# Reading a nanobody interface with a PemK/MazF toxin

The target was a type II toxin-antitoxin system toxin of the PemK/MazF family from Candidatus Microthrix sp., possibly a single domain of it.

Target sequence: MIARGRIWWTRLDKVRPAVIVSSDDVCDLEFWQIHVAPITSAAWHEDFPASVPVRLVEVSSSSYVSTLDTQLVARSHLVEHIGQLSSVEMQAVDAALRSVLGL

Starting nanobody (VHH, 120 residues): QVKLQQSGGGLVQPGGSLRLSCAASESLTVSNLMGWYRQAPGNQRELVATITYSGITDYADSVKGRFTISRDNAKNTVYLQMNNLEPGDTAVYYCNLNLWSGSGQLFDYWGQGTQVTVSS

A model of the two together, with the target as the first chain:
């Protein structure tokens, strides 16, 4: 199921987990590509400056949604659905995206 | 902590075949991706193939049609069947497990590596 907040194994630089951040209306347009934000481990975010907390949205003690690294992918790059973020987690992602995009 | 034990590999002539195996030490959740990477001397490690728990596969262009990845979830084991081997396939092959845990943690595990050498 391709919908906002769903987590998929996604073909990026390699196959990685990513959360869909396109709106549900865009997800329903079969011909359009999908924006995703990669999920990263705590060790990966150590390369980011400490002053950029809005780029990483914590979803667990060691996993983060990287909102600065949003990528546009073809639907064929969504390999396998693995879960979804909670409404609270998606509200945090929404706030981070507004901040990163200056909205 | 999951451990990955690799087996297979070796020396083969061009056009030959090899089968690699990689067994995980523990039963895995459905939220995992297993695969194979390879690294030739002087090169960066590159993706060869991946397979999801449900059996959806992805291949590097250089191996499509020649290599087949498969898995046996009951044995927590992934396999790489390599056919029509070429000298350019010579590398150390690494098994990889990406595990999305039930607690939302992302883990990345690697096997010890096995040498594949294709030479006449």

The target's site combined strand residues, including Ile7, Trp9, Val15, Ile39, Val79 and Ile82, with charged Arg11 and Glu80 and a run of serines from Ser60 to Ser63. All structures and binding effects came from evaluating computer-modelled interfaces, and none was measured.

Numbering is sequential along each chain, with no antibody scheme, and residues are the nanobody's unless assigned to the target. Each mutant was made from and compared with the reference, the best design so far, initially the starting nanobody.

## Mutant 1

With p.Asn98Val + p.Gln105Asp, predicted affinity was about unchanged. In CDR3, Val98 lay against target Trp9 as asparagine had. Asp105 hydrogen-bonded to target Ser60 instead of Ser61 and Ser62, suggesting that the serines offered interchangeable partners.

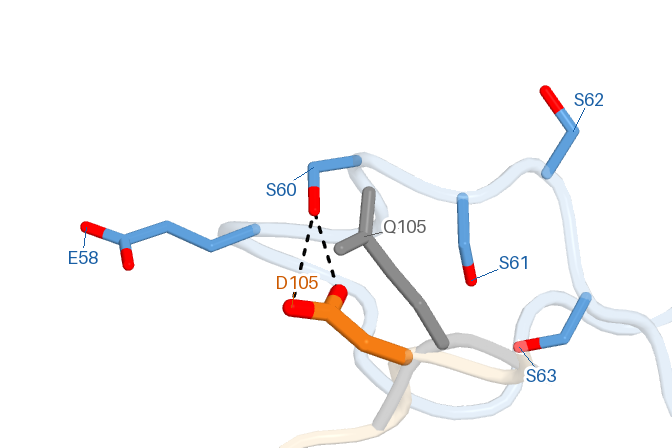
The p.Gln105Asp substitution by target Ser60 to Ser63, with the old side chain gray, the new one orange and target residues blue, as in all close-ups. Throughout, dashed lines are the polar contacts of just the one model drawn; the description keeps to bonds found in a majority of the models.

## Mutant 2

The CDR2 mutant p.Thr52Asn + p.Ser54Met was expected to be a far weaker binder, and no reliable complex emerged. Thr52 and Ser54 had both hydrogen-bonded to target Glu80. Small hydroxyl groups suit a carboxylate, so removing both may have loosened this anchor.

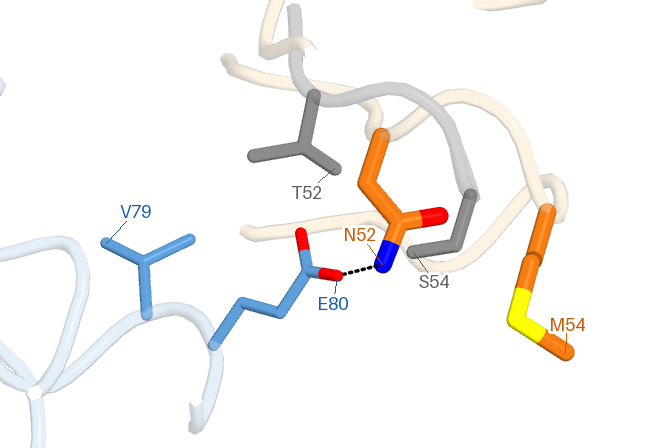
The p.Thr52Asn + p.Ser54Met substitutions near target Val79 and Glu80.

## Mutant 3

For p.Ser31Met + p.Asn32Tyr + p.Ile56Arg + p.Trp100Tyr, predicted affinity was far lower, with the binding mode left uncertain. CDR1 residues 31 and 32 had only grazed the target, whereas Ile56 had met target Val79 and Trp100 had covered target Trp9, Ile39 and Ile82. Disturbing these nonpolar contacts was a plausible cause.

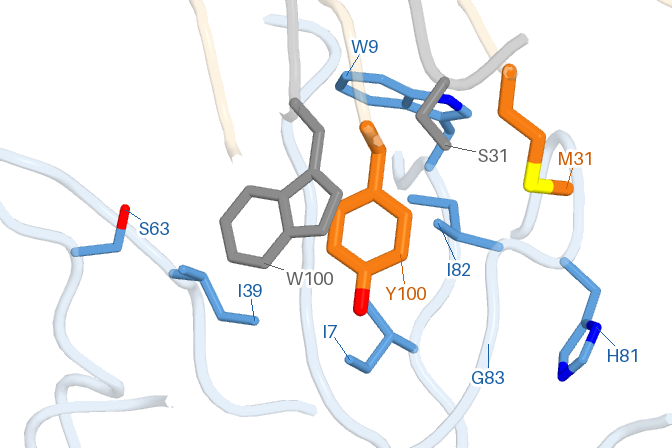
The p.Trp100Tyr + p.Ser31Met substitutions near target Trp9, Ile39 and Ile82.

## Mutant 4

Combining p.Ser31His + p.Leu99Arg + p.Trp100Leu + p.Gly104Leu gave far higher predicted affinity, and this mutant became the reference. His31 settled against target Ile82, Leu100 against target Pro17, Ile39 and Ile82, and Leu104 against target Ile7 and Val54. Position 99 still made no lasting contact.

The backbone of Val30 gained a hydrogen bond to target Trp9, and those of Tyr53 and Ser54 to target Glu80. The leucines probably fitted the nonpolar surface well, although no substitution could be credited alone.

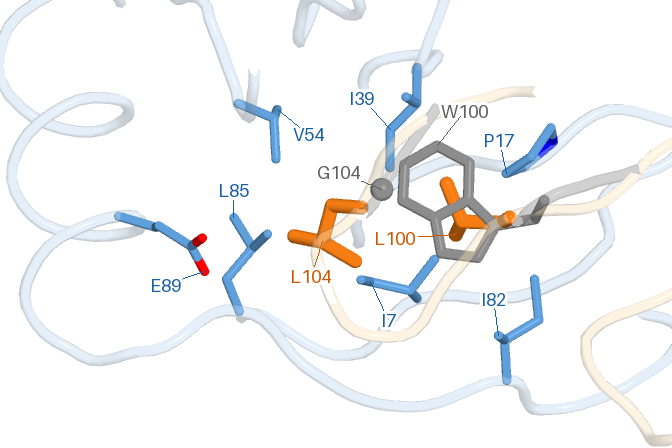
The p.Trp100Leu + p.Gly104Leu substitutions among target Ile7, Pro17, Ile39, Val54 and Ile82.

## Mutant 5

Predicted affinity for p.His31Phe + p.Thr52Ser + p.Tyr53Gly + p.Asn98Met was lower. The nanobody shifted, Phe31 left target Ile82, and residues 53 and 54 lost their backbone bonds to target Glu80, although Ser52 still bonded to it. Met98 additionally reached target Lys14, apparently too little compensation.

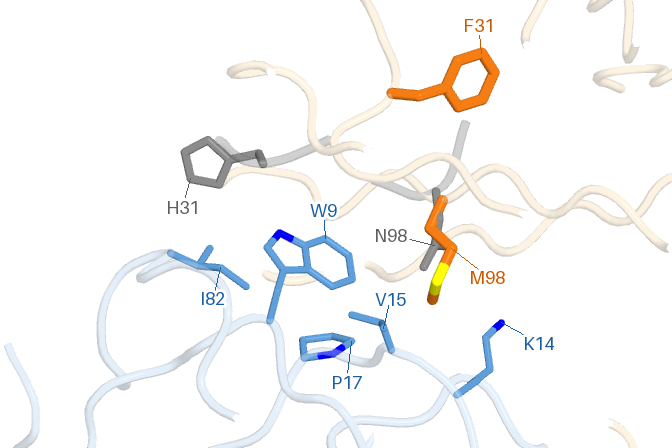
The p.Asn98Met + p.His31Phe substitutions near target Trp9, Lys14 and Ile82.

## Mutant 6

The pair p.Ser103Gln + p.Gln105Met left predicted affinity essentially level. Ser103 had lacked a stable partner, and Gln105 had rested on target Leu56. Their replacements only skimmed the target's serine stretch, suggesting that neither side chain mattered much.

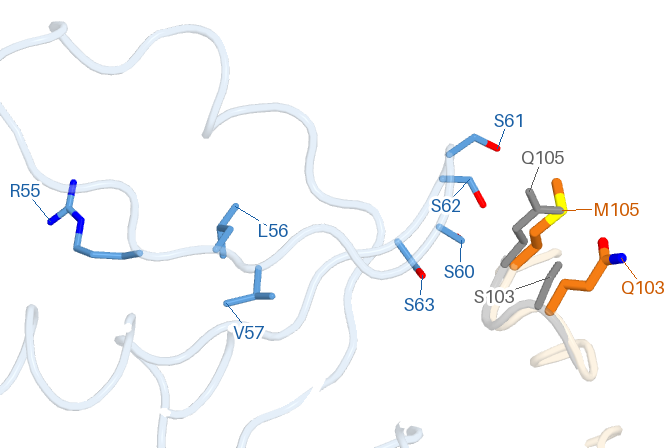
The p.Gln105Met + p.Ser103Gln substitutions near target Leu56 and Ser60 to Ser63.

## Mutant 7

The mutant p.Asp58Glu + p.Asn98Tyr + p.Leu100Pro + p.Leu104Asp was expected to be a much weaker binder and could not be placed reliably. It altered the Asp58 salt bridge to target Arg11 and removed two well-packed leucines. Proline may have distorted CDR3, and aspartate was likely a poor neighbour for target Ile7 and Val54.

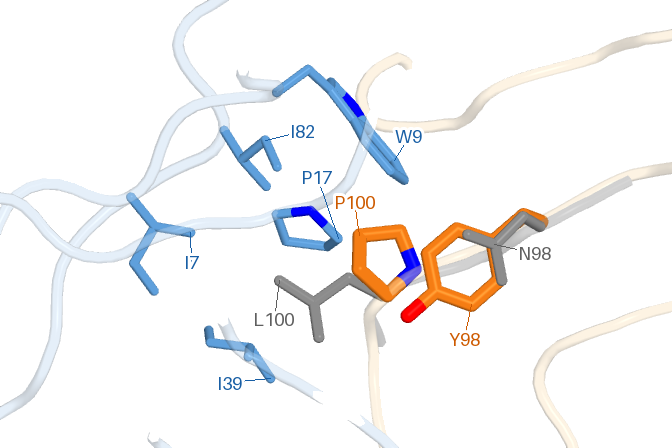
The p.Leu100Pro + p.Asn98Tyr substitutions, overlaid on the reference pose, near target Trp9, Pro17 and Ile39.

## Mutant 8

With p.Thr52Asn + p.Asp58Glu + p.Leu104Trp + p.Gln105Leu, predicted affinity was much lower. Glu58 kept the salt bridge to target Arg11 but left target Val15, and Asn52 touched target Glu80 without hydrogen bonding. Trp104 met target Ile7 and Val59 but lost the backbone bond to target Ser63, perhaps through its bulk. Leu105 lay against target serines.

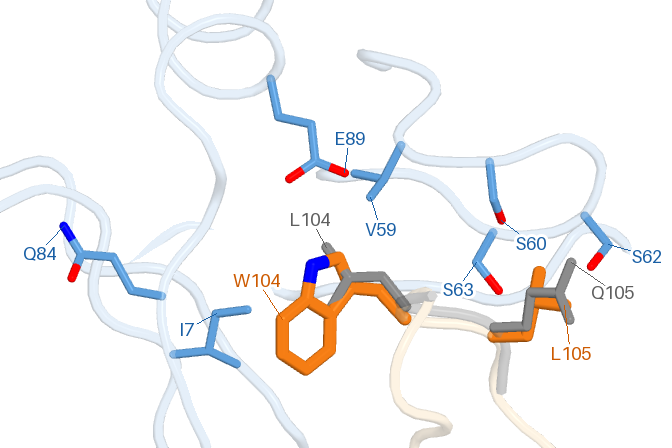
The p.Leu104Trp + p.Gln105Leu substitutions near target Ile7, Val59, Ser60 and Ser62.

## Mutant 9

Introducing p.Leu100Tyr + p.Ser103Glu made predicted affinity far lower. Tyr100 retained target Ile82 and reached Ile7, but gave up target Pro17 and Ile39, suggesting that the ring fitted less well than leucine. This happened despite a new salt bridge between Glu103 and target Arg55.

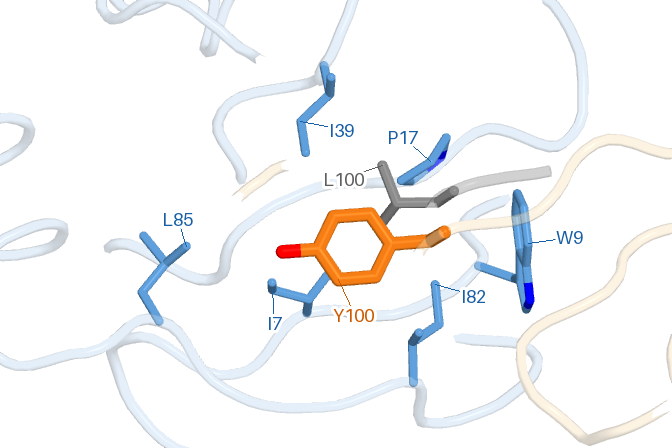
The p.Leu100Tyr substitution among target Ile7, Pro17, Ile39 and Ile82.

## Mutant 10

A weaker binder was expected from p.His31Met + p.Asn32Ile + p.Leu33Ile + p.Ser54Arg. Ile33 preserved contact with target Trp9 and Val15, but Met31 and Ile32 only brushed the target. Arg54 formed a salt bridge with target Glu80, while the hydrogen bonds from residues 53 and 54 disappeared, as did Val30's to target Trp9. Charge pairing apparently did not offset these losses.

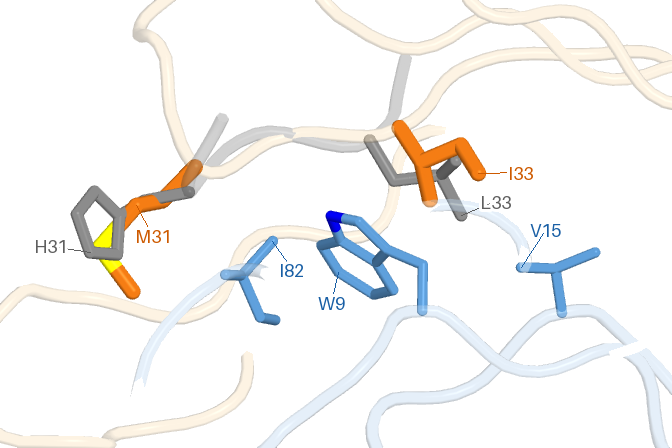
The p.Leu33Ile + p.His31Met substitutions near target Trp9, Val15 and Ile82.

## Mutant 11

Predicted affinity for p.Thr52His + p.Leu104Asn was far lower, and modelling found no dependable arrangement. Histidine may have crowded target Glu80, where threonine had fitted, and polar asparagine probably could not replace leucine against target Ile7 and Val54.

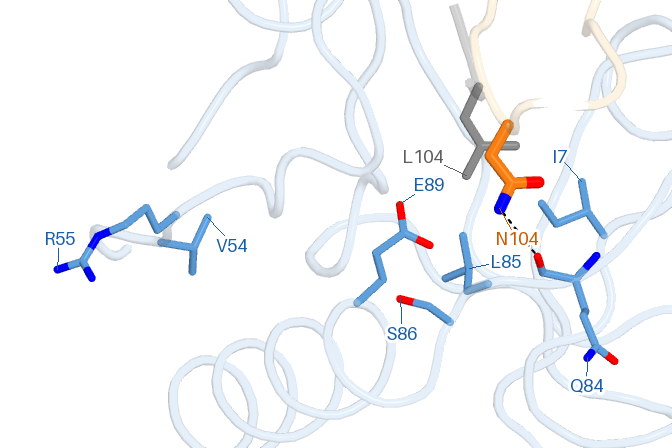
The p.Leu104Asn substitution near target Ile7, Val54 and Leu85.

## Mutant 12

The combination p.Val30Ile + p.Leu33Trp + p.Thr52His + p.Ser103Val was expected to be a far weaker binder, without a trustworthy pose. Val30 and Leu33 had both engaged target Trp9, and Thr52 target Glu80. Enlarging all three may have obstructed close approach, whereas Ser103 had no steady contact to lose.

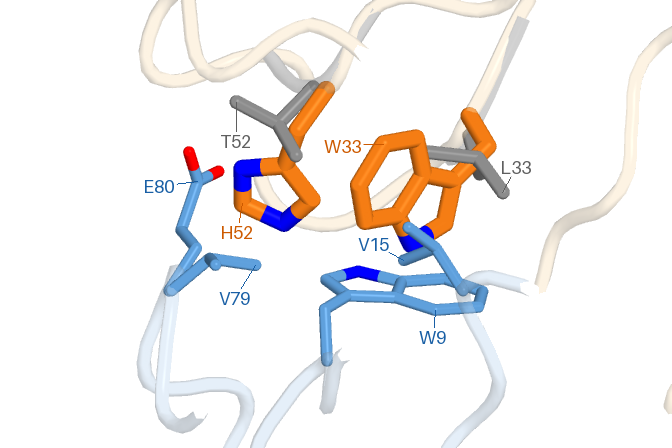
The p.Leu33Trp + p.Thr52His substitutions, overlaid on the reference pose, near target Trp9, Val15 and Glu80.

## Mutant 13

For p.Leu100Met + p.Leu106Gln, predicted affinity was much lower. Met100 kept leucine's partners. Gln106 still touched target Pro17 and bonded to the backbone of target Ile39, but lost packing against target Ile39, Thr40 and Ser41 and backbone bonds to target Ser61 and Ser63. Position 106 was thus the likelier cause.

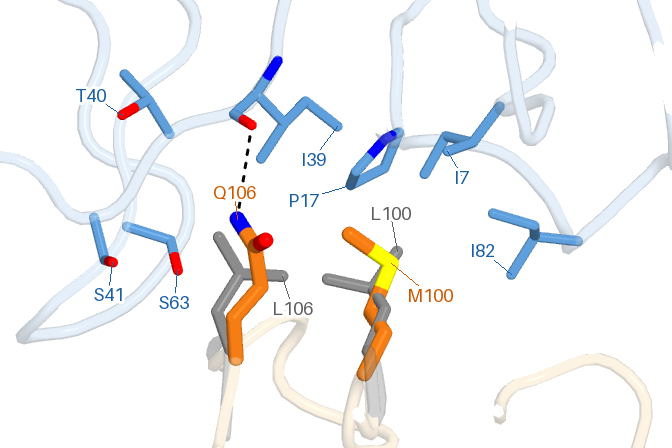
The p.Leu106Gln + p.Leu100Met substitutions near target Pro17, Ile39, Thr40 and Ser41.

## Mutant 14

With p.Ser103Glu + p.Leu104Val, predicted affinity scarcely moved. Val104 kept target Ile7 and added target Ile39, Val59 and Leu85, so a smaller aliphatic group seemed adequate. Glu103 made only glancing contact, and its tolerance here pointed to Tyr100 as the problem in mutant 9.

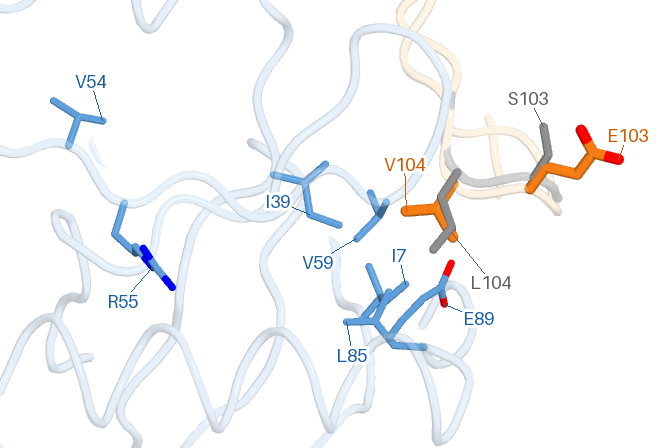
The p.Leu104Val + p.Ser103Glu substitutions near target Ile7, Ile39, Arg55 and Val59.

## Mutant 15

The mutant p.Thr52Ala + p.Gly102Ser was expected to be a stronger binder and became the reference. Ala52 stayed against target Glu80 without threonine's hydrogen bond, which therefore seemed dispensable. Val30 also reached target Glu80, Leu104 left target Ile7, and position 102 remained without a steady partner. The contacts did not clearly explain the gain.

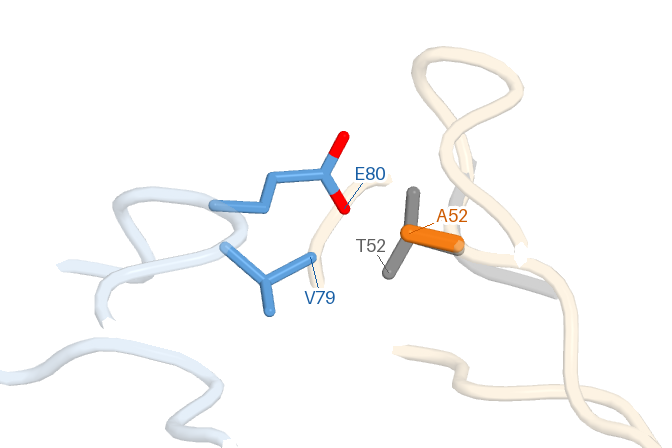
The p.Thr52Ala substitution beside target Val79 and Glu80.

## Mutant 16

Predicted affinity was far lower for p.Ala52Pro + p.Ser103Val + p.Leu104Met + p.Leu106Ile. Pro52 reached target Val79 while Ile56 lost it, and Ile106 gave up target Ser41 and the backbone bond to target Ser62. Val103 stayed peripheral, and Met104 added target Ile7. Proline's rigidity or isoleucine's branching may have disturbed the fit.

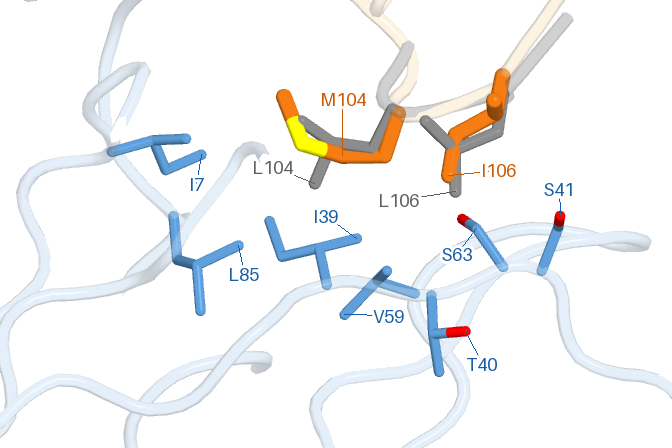
The p.Leu106Ile + p.Leu104Met substitutions near target Ile7, Ile39, Ser41 and Val59.

## Mutant 17

From p.Val30Ile + p.Leu106Tyr, a much weaker binder was expected. Tyr106 kept target Ile39 and Thr40 and hydrogen-bonded to target Lys14, but Ile30 lost valine's contacts with target Trp9 and Glu80. His31 left target Ile82, and the CDR2 backbone bonds to target Glu80 vanished. Either larger residue might have displaced these loops.

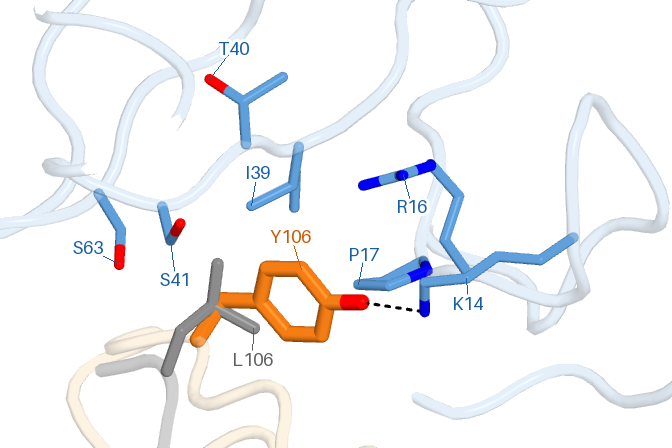
The p.Leu106Tyr substitution near target Lys14, Pro17, Ile39 and Thr40.

## Mutant 18

With p.Tyr53Thr + p.Ile56Gln + p.Asp58Arg + p.Leu106Phe, predicted affinity was far lower, and no convincing complex was obtained. Tyr53 had bonded to target Glu80, Ile56 had covered target Val79, and Leu106 had fitted against target Ile39 to Ser41. Arg58 also put a positive charge where aspartate had paired with target Arg11, probably causing repulsion.

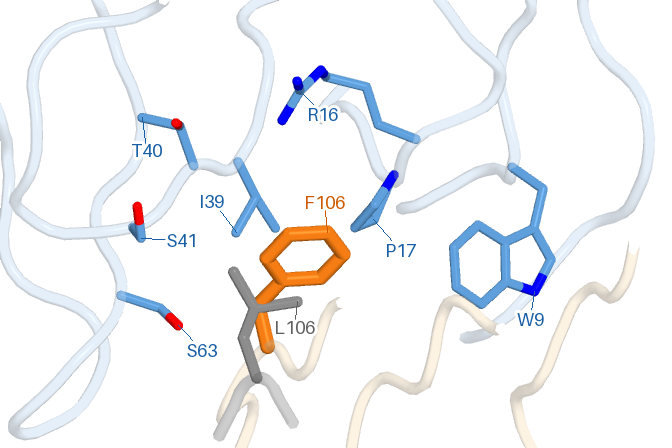
The p.Leu106Phe substitution near target Pro17, Ile39, Thr40 and Ser41.

## What the predictions favored

The best design was mutant 15, carrying p.Ser31His + p.Thr52Ala + p.Leu99Arg + p.Trp100Leu + p.Gly102Ser + p.Gly104Leu. Its interface was modelled with confidence, and its predicted affinity was far higher than that of the starting nanobody.

Final sequence: QVKLQQSGGGLVQPGGSLRLSCAASESLTVHNLMGWYRQAPGNQRELVATIAYSGITDYADSVKGRFTISRDNAKNTVYLQMNNLEPGDTAVYYCNLNRLSSSLQLFDYWGQGTQVTVSS

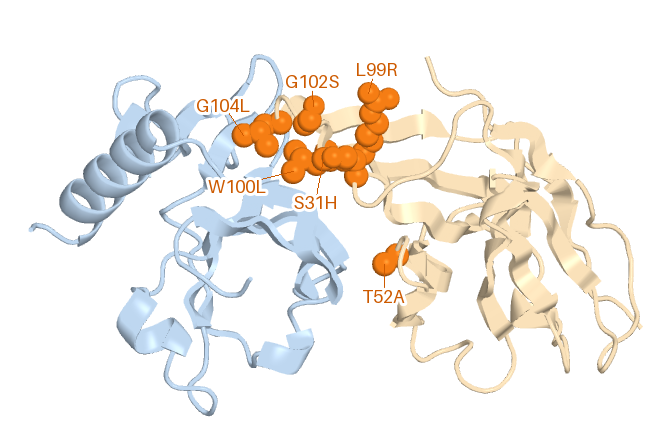
The final complex, with the target pale blue, the nanobody pale orange and side chains that differ from the start as orange spheres.

Because substitutions always came in groups, preferences at single positions remained inferences. In CDR3, the predictions favored aliphatic side chains: Leu100 on target Pro17, Ile39 and Ile82, leucine or valine at 104 near target Val59, and Leu106 along target Ile39 to Ser41. The backbones of 104 and 106 bonded to the target's serines, while positions 103 and 105 tolerated variety.

In CDR1, they favored Val30 and Leu33 at target Trp9 and His31 on target Ile82. In CDR2, they favored a small residue at 52, hydrogen bonds from Ser54 and the Tyr53 backbone to target Glu80, nonpolar Ile56 on target Val79, and acidic Asp58 opposite target Arg11.

They argued against larger residues at 52, aromatic rings at 100, 104 or 106, polar side chains at 104 or 106, a positive charge at 58, and new contacts gained at the cost of the backbone bonds to target Trp9 and Glu80.